# Side-chain replacements in a minibinder against a coiled coil domain-containing protein

The target was a coiled coil domain-containing protein from Pseudomonadota, or possibly one domain of it.

Target sequence: MTTRNEYIEQLKSHLDQWNTDLAKWEEKVRLVQTDMRIDYEMQLEVLRKQREKGTAKLKELEASGGDAWKELTAGTDAAWAAMREAFDRAASHFQK

Starting binder: SRRLTPEEEERRREQIRQIDREGEEARREMRRELRSPDGSPAERLRRAMERMEERAREAEEEVDPDYHEFARLFHNVDPFILTLEFMIELS

All structures and binding outcomes here were computed predictions, not measurements.

## The binder's third helix and C-terminal end

The first design changed binder Ser91, which hydrogen-bonded to target Ser64, to Leu. It ranked worse, so the starting binder remained the incumbent, the best design so far. Leu lay against the target's Ser64, Gly65 and Gly66 without that bond, and this loop probably offered a greasy side chain little in return.

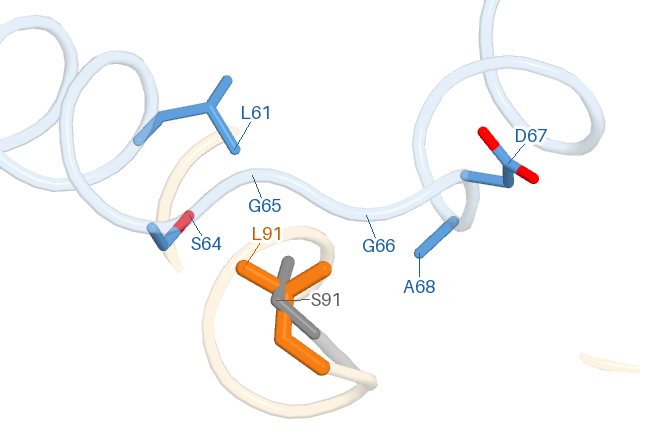
Binder Ser91 to Leu near target Ser64, Gly65 and Gly66, with the old side chain gray, the new one orange and target residues blue. These views use one predicted model apiece and draw its polar contacts as dashes; the text goes by what most predictions agree on, which may be fewer bonds.

Binder Glu69 to Val, Phe70 to Pro and Phe74 to Trp came together. On the target, the glutamate had touched Arg89, Ala90 and His93, and the rings had covered Gln43 and Val46. The modelled interaction got weaker. Val met target Ala90 and His93 without hydrogen bonding, Pro kept only Gln43, and Trp stayed on Val46. Proline may have strained the helix, though its effect was not isolated.

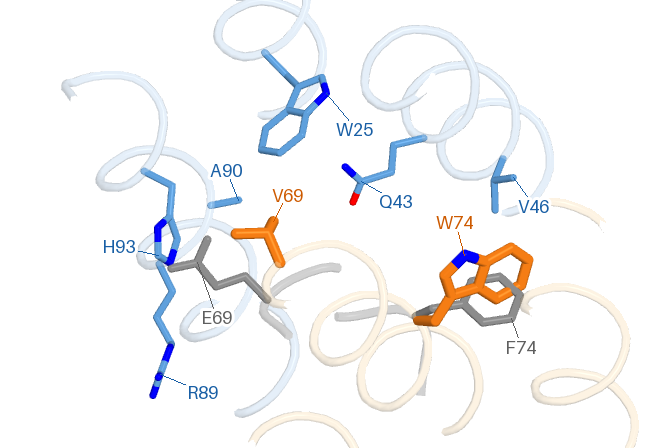
Binder Glu69 to Val and Phe74 to Trp, with target Val46, Ala90 and His93.

Binder Ile16, resting on target Met42, was changed to Glu, and binder Leu73, seated among target Trp25, Leu47, Ala86 and Phe87, to Tyr. The pair was predicted to diminish binding. Glu still reached Met42, but Tyr retained only Ala86, suggesting that a large, polar-tipped ring fitted this hydrophobic pocket poorly.

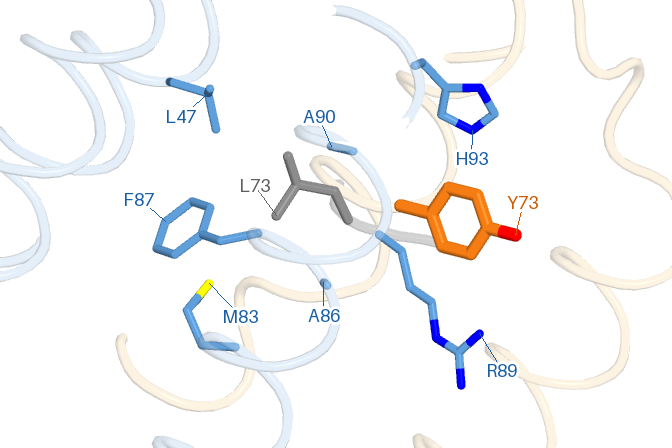
Binder Leu73 to Tyr, with target Leu47, Ala86 and Phe87.

Another design paired binder Ile16 to Leu, again at target Met42, with binder Leu84 to Ile, where leucine had touched target Leu11 and Lys57. It ranked about level and was not kept. Leu16 held on to Met42, while Ile84 exchanged target Leu11 for Leu61, plausibly an even hydrophobic trade.

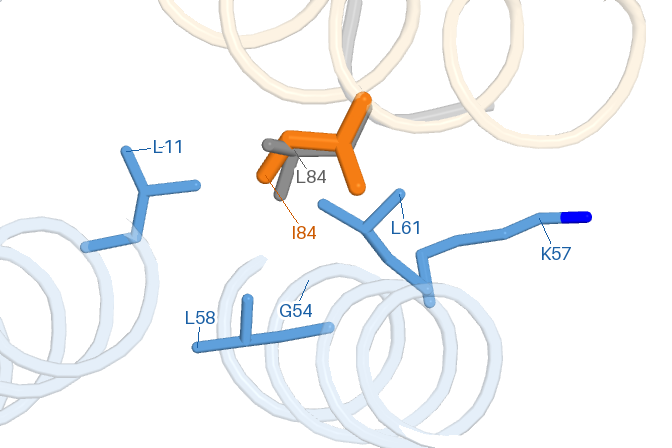
Binder Leu84 to Ile, with target Leu11, Lys57 and Leu61.

Next came binder Arg72 to Trp and Phe80 to Met. The arginine had sat near the target's like-charged Arg89, and the ring against its Leu11, Thr76, Ala79 and Trp80. The result was a predicted loss. Trp lay on target Ala86 and Arg89, while Met reached only Trp18 and Trp80. Giving up the ring's broad packing may have outweighed any relief from repulsion.

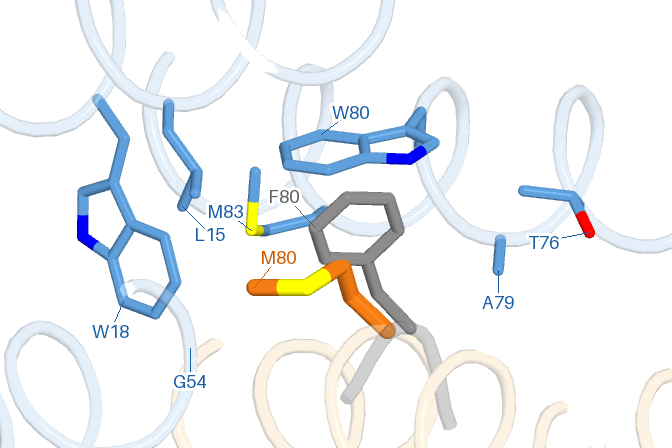
Binder Phe80 to Met, with target Trp18, Thr76, Ala79 and Trp80.

Binder Thr83 to Ser and Ile88 to Val shortened two side chains, one facing target Thr76 and the other target Lys57, Glu60 and Leu61. This design ranked better and became the incumbent. Ser added a hydrogen bond to Thr76, and Val kept Glu60 and Leu61. The new bond may have helped, although binder Glu85 lost its salt bridge to target Lys57 and neither replacement was tried alone.

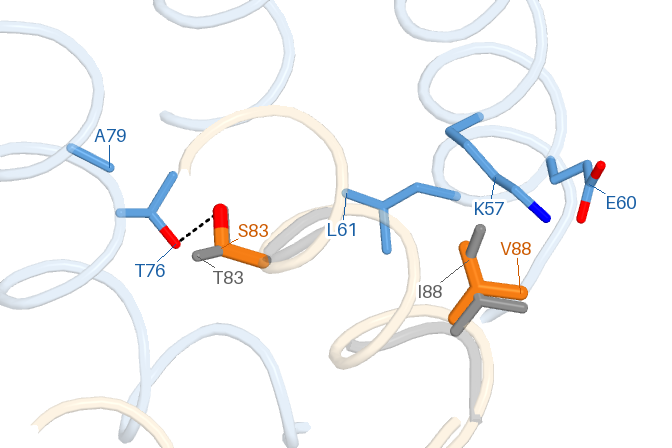
Binder Thr83 to Ser and Ile88 to Val, with target Glu60, Leu61 and Thr76.

The binder then received Phe74 to Val, Asn76 to Ala and Phe86 to His. The old residues had touched, respectively, target Val46 and Gln50, Ala82, and Leu72. Together the replacements were predicted to boost binding, and all were carried forward. Val made a backbone hydrogen bond with Gln50, Ala only grazed the target, and His stayed on Leu72. Less bulk perhaps let the helix settle, as binder Phe80 now also reached target Met83.

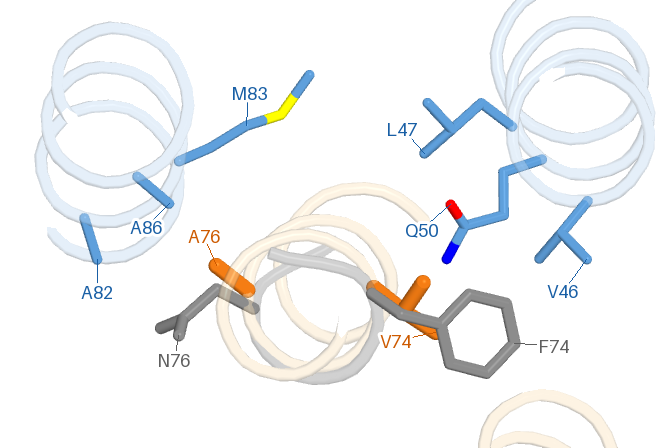
Binder Phe74 to Val and Asn76 to Ala, with target Val46, Gln50 and Ala82.

Binder Met87, nestled among target Leu61, Trp69, Leu72 and Thr76, was changed to Arg. The modelled interaction weakened. Arg kept much of that packing, reached target Tyr7, and hydrogen-bonded to Thr76 and the Leu72 backbone. Those bonds probably could not repay the cost of burying a charge among hydrophobic residues.

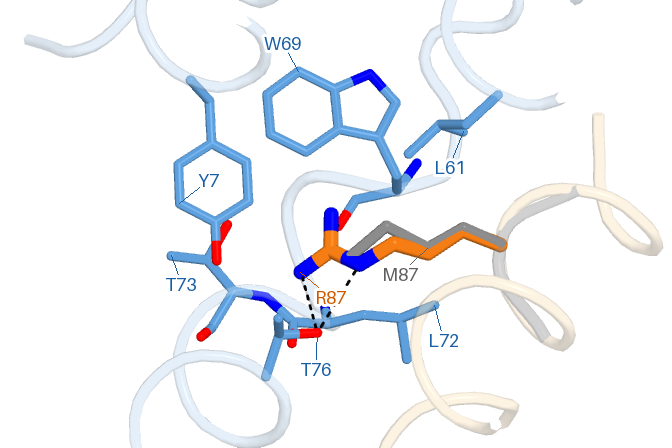
Binder Met87 to Arg, with target Tyr7, Trp69, Leu72 and Thr76.

Binder Glu69 to Phe replaced a residue that touched target Ala90 and formed a salt bridge with target Arg89. Predicted binding hardly moved, and the incumbent stayed. The ring found target Tyr40, Ala90, His93 and Phe94, but losing the salt bridge and the first helix's contacts with target Met42 may have cancelled the benefit.

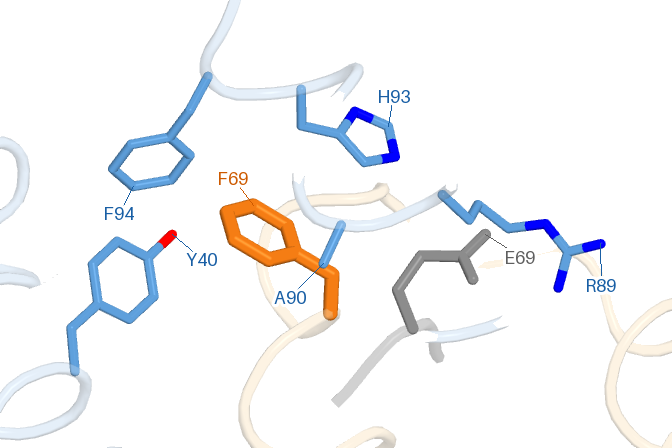
Binder Glu69 to Phe, with target Tyr40, Arg89, His93 and Phe94.

## Around target Gln50 and Gln43

Binder Asp78, a hydrogen-bond partner of target Gln50, was changed to Gln. This brought a predicted gain and a new incumbent. Gln kept the bond, binder Glu24 and Arg27 also bonded to Gln50, and Glu24 formed a salt bridge with target Lys53. A longer, neutral amide probably let the binder's first helix join this polar network more easily.

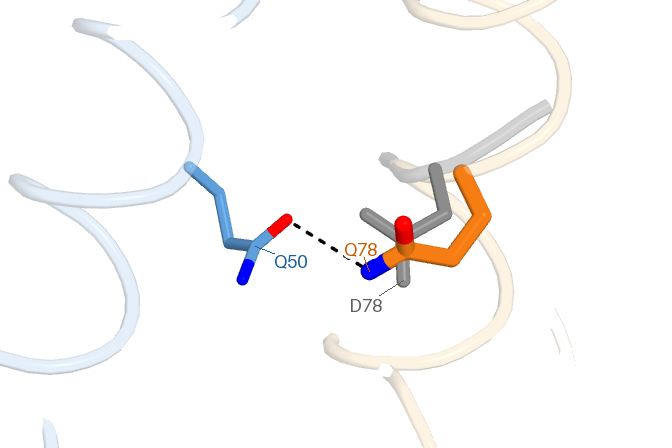
Binder Asp78 to Gln, with target Gln50.

Binder Phe70 to Thr exchanged a ring that lay across target Gln43, Val46 and Leu47. The design ranked about the same and was set aside. Thr touched only Gln43 but hydrogen-bonded to it, and binder Asp20 gained a bond to target Gln50, so polar contacts may have made up for the lost packing.

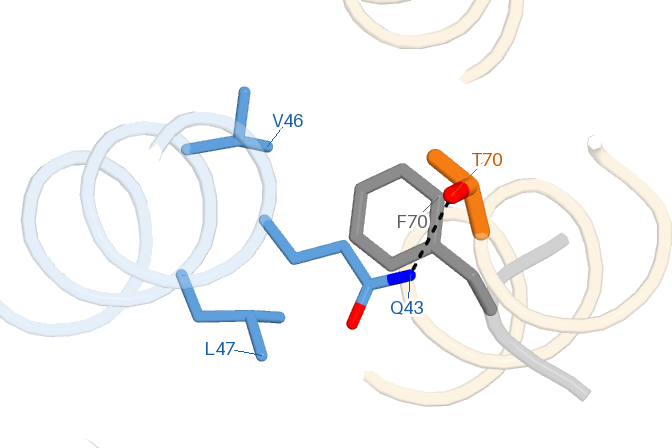
Binder Phe70 to Thr, with target Gln43, Val46 and Leu47.

## Around target Glu71 and Thr76

Binder Pro41, which leaned on target Glu71, was changed to Arg, along with binder Ser83, hydrogen-bonded to target Thr76, to Asp. The predicted loss was large. Arg found no lasting partner, while Asp stayed against Thr76 and bonded to its backbone. A partly buried carboxylate could have been costly, but so could removing the proline.

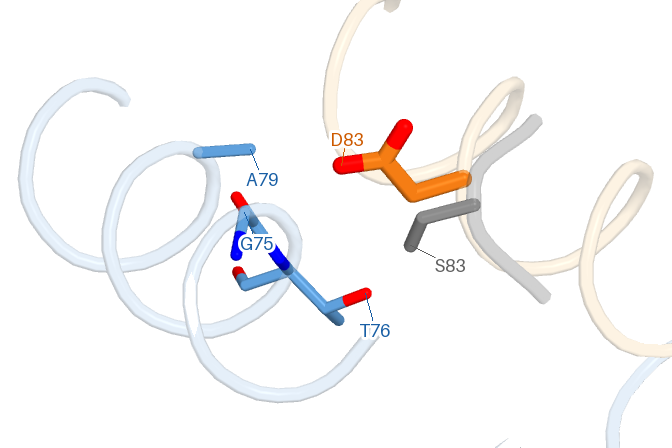
Binder Ser83 to Asp, with target Gly75, Thr76 and Ala79.

Binder Ala42 to Gly, Glu69 to Leu and Met87 to Gln were combined. On the target, Ala had a backbone hydrogen bond with Glu71, Glu touched Ala90, and Met filled the pocket by Trp69. The modelled interaction was essentially unchanged, leaving the incumbent in place. Gly kept the bond, Leu touched target His93, and Gln occupied the pocket while bonding to target Tyr7 and Thr76. That site seemed to tolerate a neutral amide better than arginine's charge.

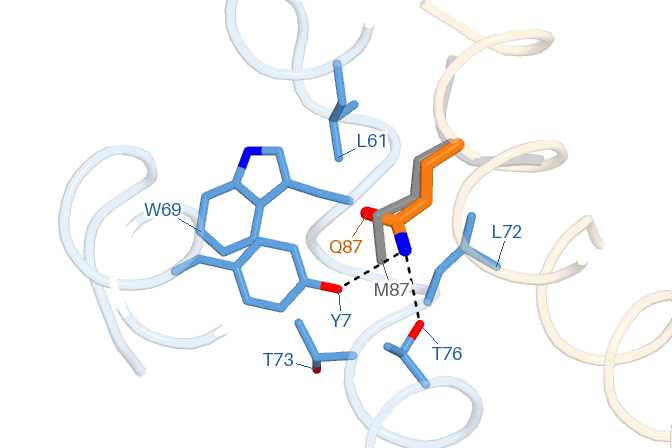
Binder Met87 to Gln, with target Tyr7, Trp69 and Thr76.

Another design carried binder Leu45 to Tyr, Tyr67 to Phe and Met87 to Leu. Leu45 had touched target Gly75, Tyr67 had hydrogen-bonded to target Asp39, and Met87 had spanned its pocket as far as target Thr76. It ranked worse. Tyr45 merely brushed Gly75, Phe67 moved to target Gln43 without a hydrogen bond, and Leu87 no longer reached Thr76. Branched leucine may have lacked the reach of Met or Gln, though any of the three could have contributed.

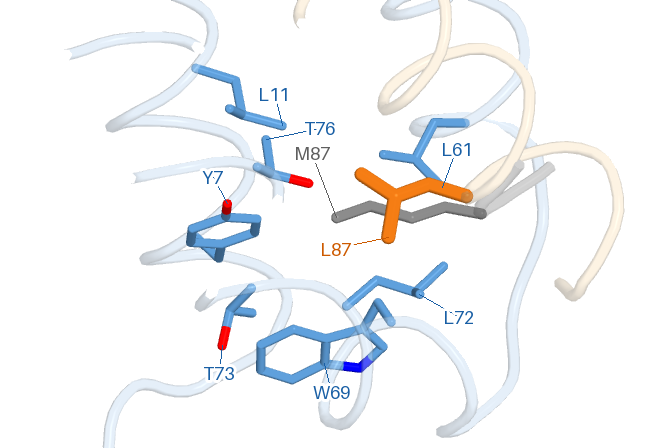
Binder Met87 to Leu, with target Leu61, Trp69, Leu72 and Thr76.

## The target's Asp39 edge and central groove

Binder Leu4, which skimmed target Asp35, was changed to Phe, and binder Tyr67, bonded to target Asp39, to Gln. Predicted binding held steady, and neither replacement was kept. Phe remained peripheral, while Gln hydrogen-bonded to target Gln43, perhaps substituting one polar contact for another.

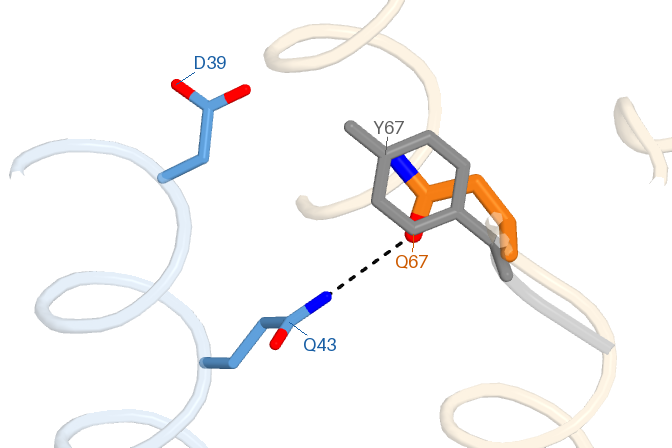
Binder Tyr67 to Gln, with target Asp39 and Gln43.

Binder Val77 to Tyr, Gln78 to Thr and Leu84 to Ser followed. On the target, Val had touched Trp18, Gln50 and Met83, Gln had bonded to Gln50, and Leu had rested on Leu11 and Leu58. This design ranked far worse. Tyr exchanged target Met83 for Arg51 and Phe87, Thr had no stable contact, and Ser met only target Lys57. Losing both hydrophobic packing and part of the Gln50 network probably contributed.

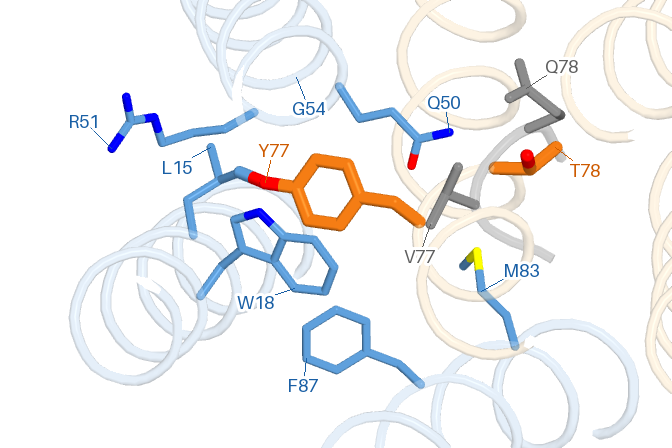
Binder Val77 to Tyr and Gln78 to Thr, with target Trp18, Gln50 and Met83.

Binder Ala76 to Phe, Gln78 to Phe and Phe80 to Tyr were also tried together. Ala had sat loosely near target Ala82, Gln had bonded to target Gln50, and Phe had touched target Leu11, His14, Trp18, Thr76 and Trp80. The modelled interaction got much weaker. Phe76 made little contact, Phe78 lay on Gln50 without bonding, and Tyr80 traded target His14 and Trp18 for Ala79 and Met83. The missing bond and a hydroxyl in a hydrophobic groove were both plausible causes.

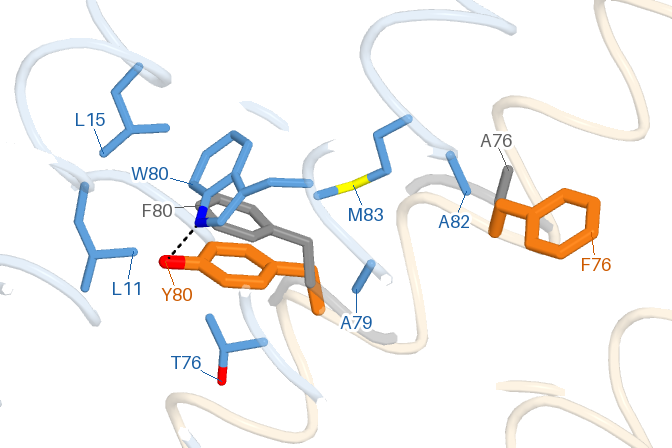
Binder Ala76 to Phe and Phe80 to Tyr, with target Leu11, Trp80, Ala82 and Met83.

## The whole interface

The best design carried Phe74 to Val, Asn76 to Ala, Asp78 to Gln, Thr83 to Ser, Phe86 to His and Ile88 to Val. It ranked far better than the starting binder, and its interface was predicted with confidence.

Final binder: SRRLTPEEEERRREQIRQIDREGEEARREMRRELRSPDGSPAERLRRAMERMEERAREAEEEVDPDYHEFARLVHAVQPFILSLEHMVELS

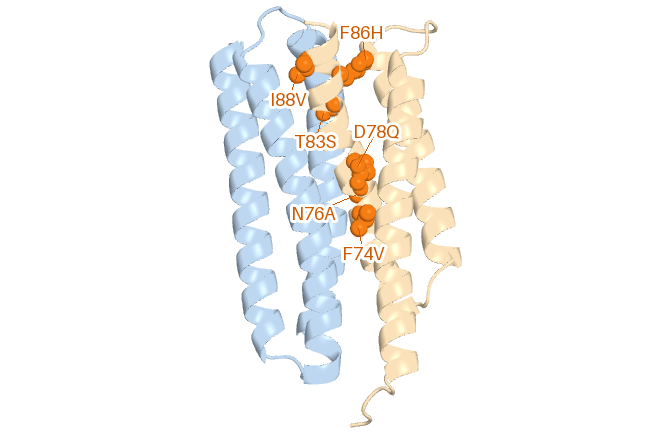
The final complex, with the target pale blue, the binder pale orange and side chains that differ from the start as orange spheres.

The predictions favored a hydrophobic stripe on the binder's third helix, made of Leu73, Val77, Phe80, Ile81, Leu84 and Met87. Position 87 seemed to suit a long, uncharged side chain. Beside the stripe, they favored neutral hydrogen-bonding residues, with binder Gln78 facing target Gln50 and binder Ser83 facing target Thr76, plus smaller side chains at binder positions 74, 76 and 88. Of the retained replacements, only Gln78 was tested alone. Binder positions 67, 69 and 70 accepted some alternatives without a predicted gain.

The predictions disfavored arginine in the pocket at binder position 87 and leucine in place of the terminal Ser91. With less certainty, since the replacements came in groups, they also argued against tyrosine at 73, 77 or 80, trimming Phe80 to Met or Leu84 to Ser, aspartate at 83, proline at 70, and giving up the hydrogen bond at 78.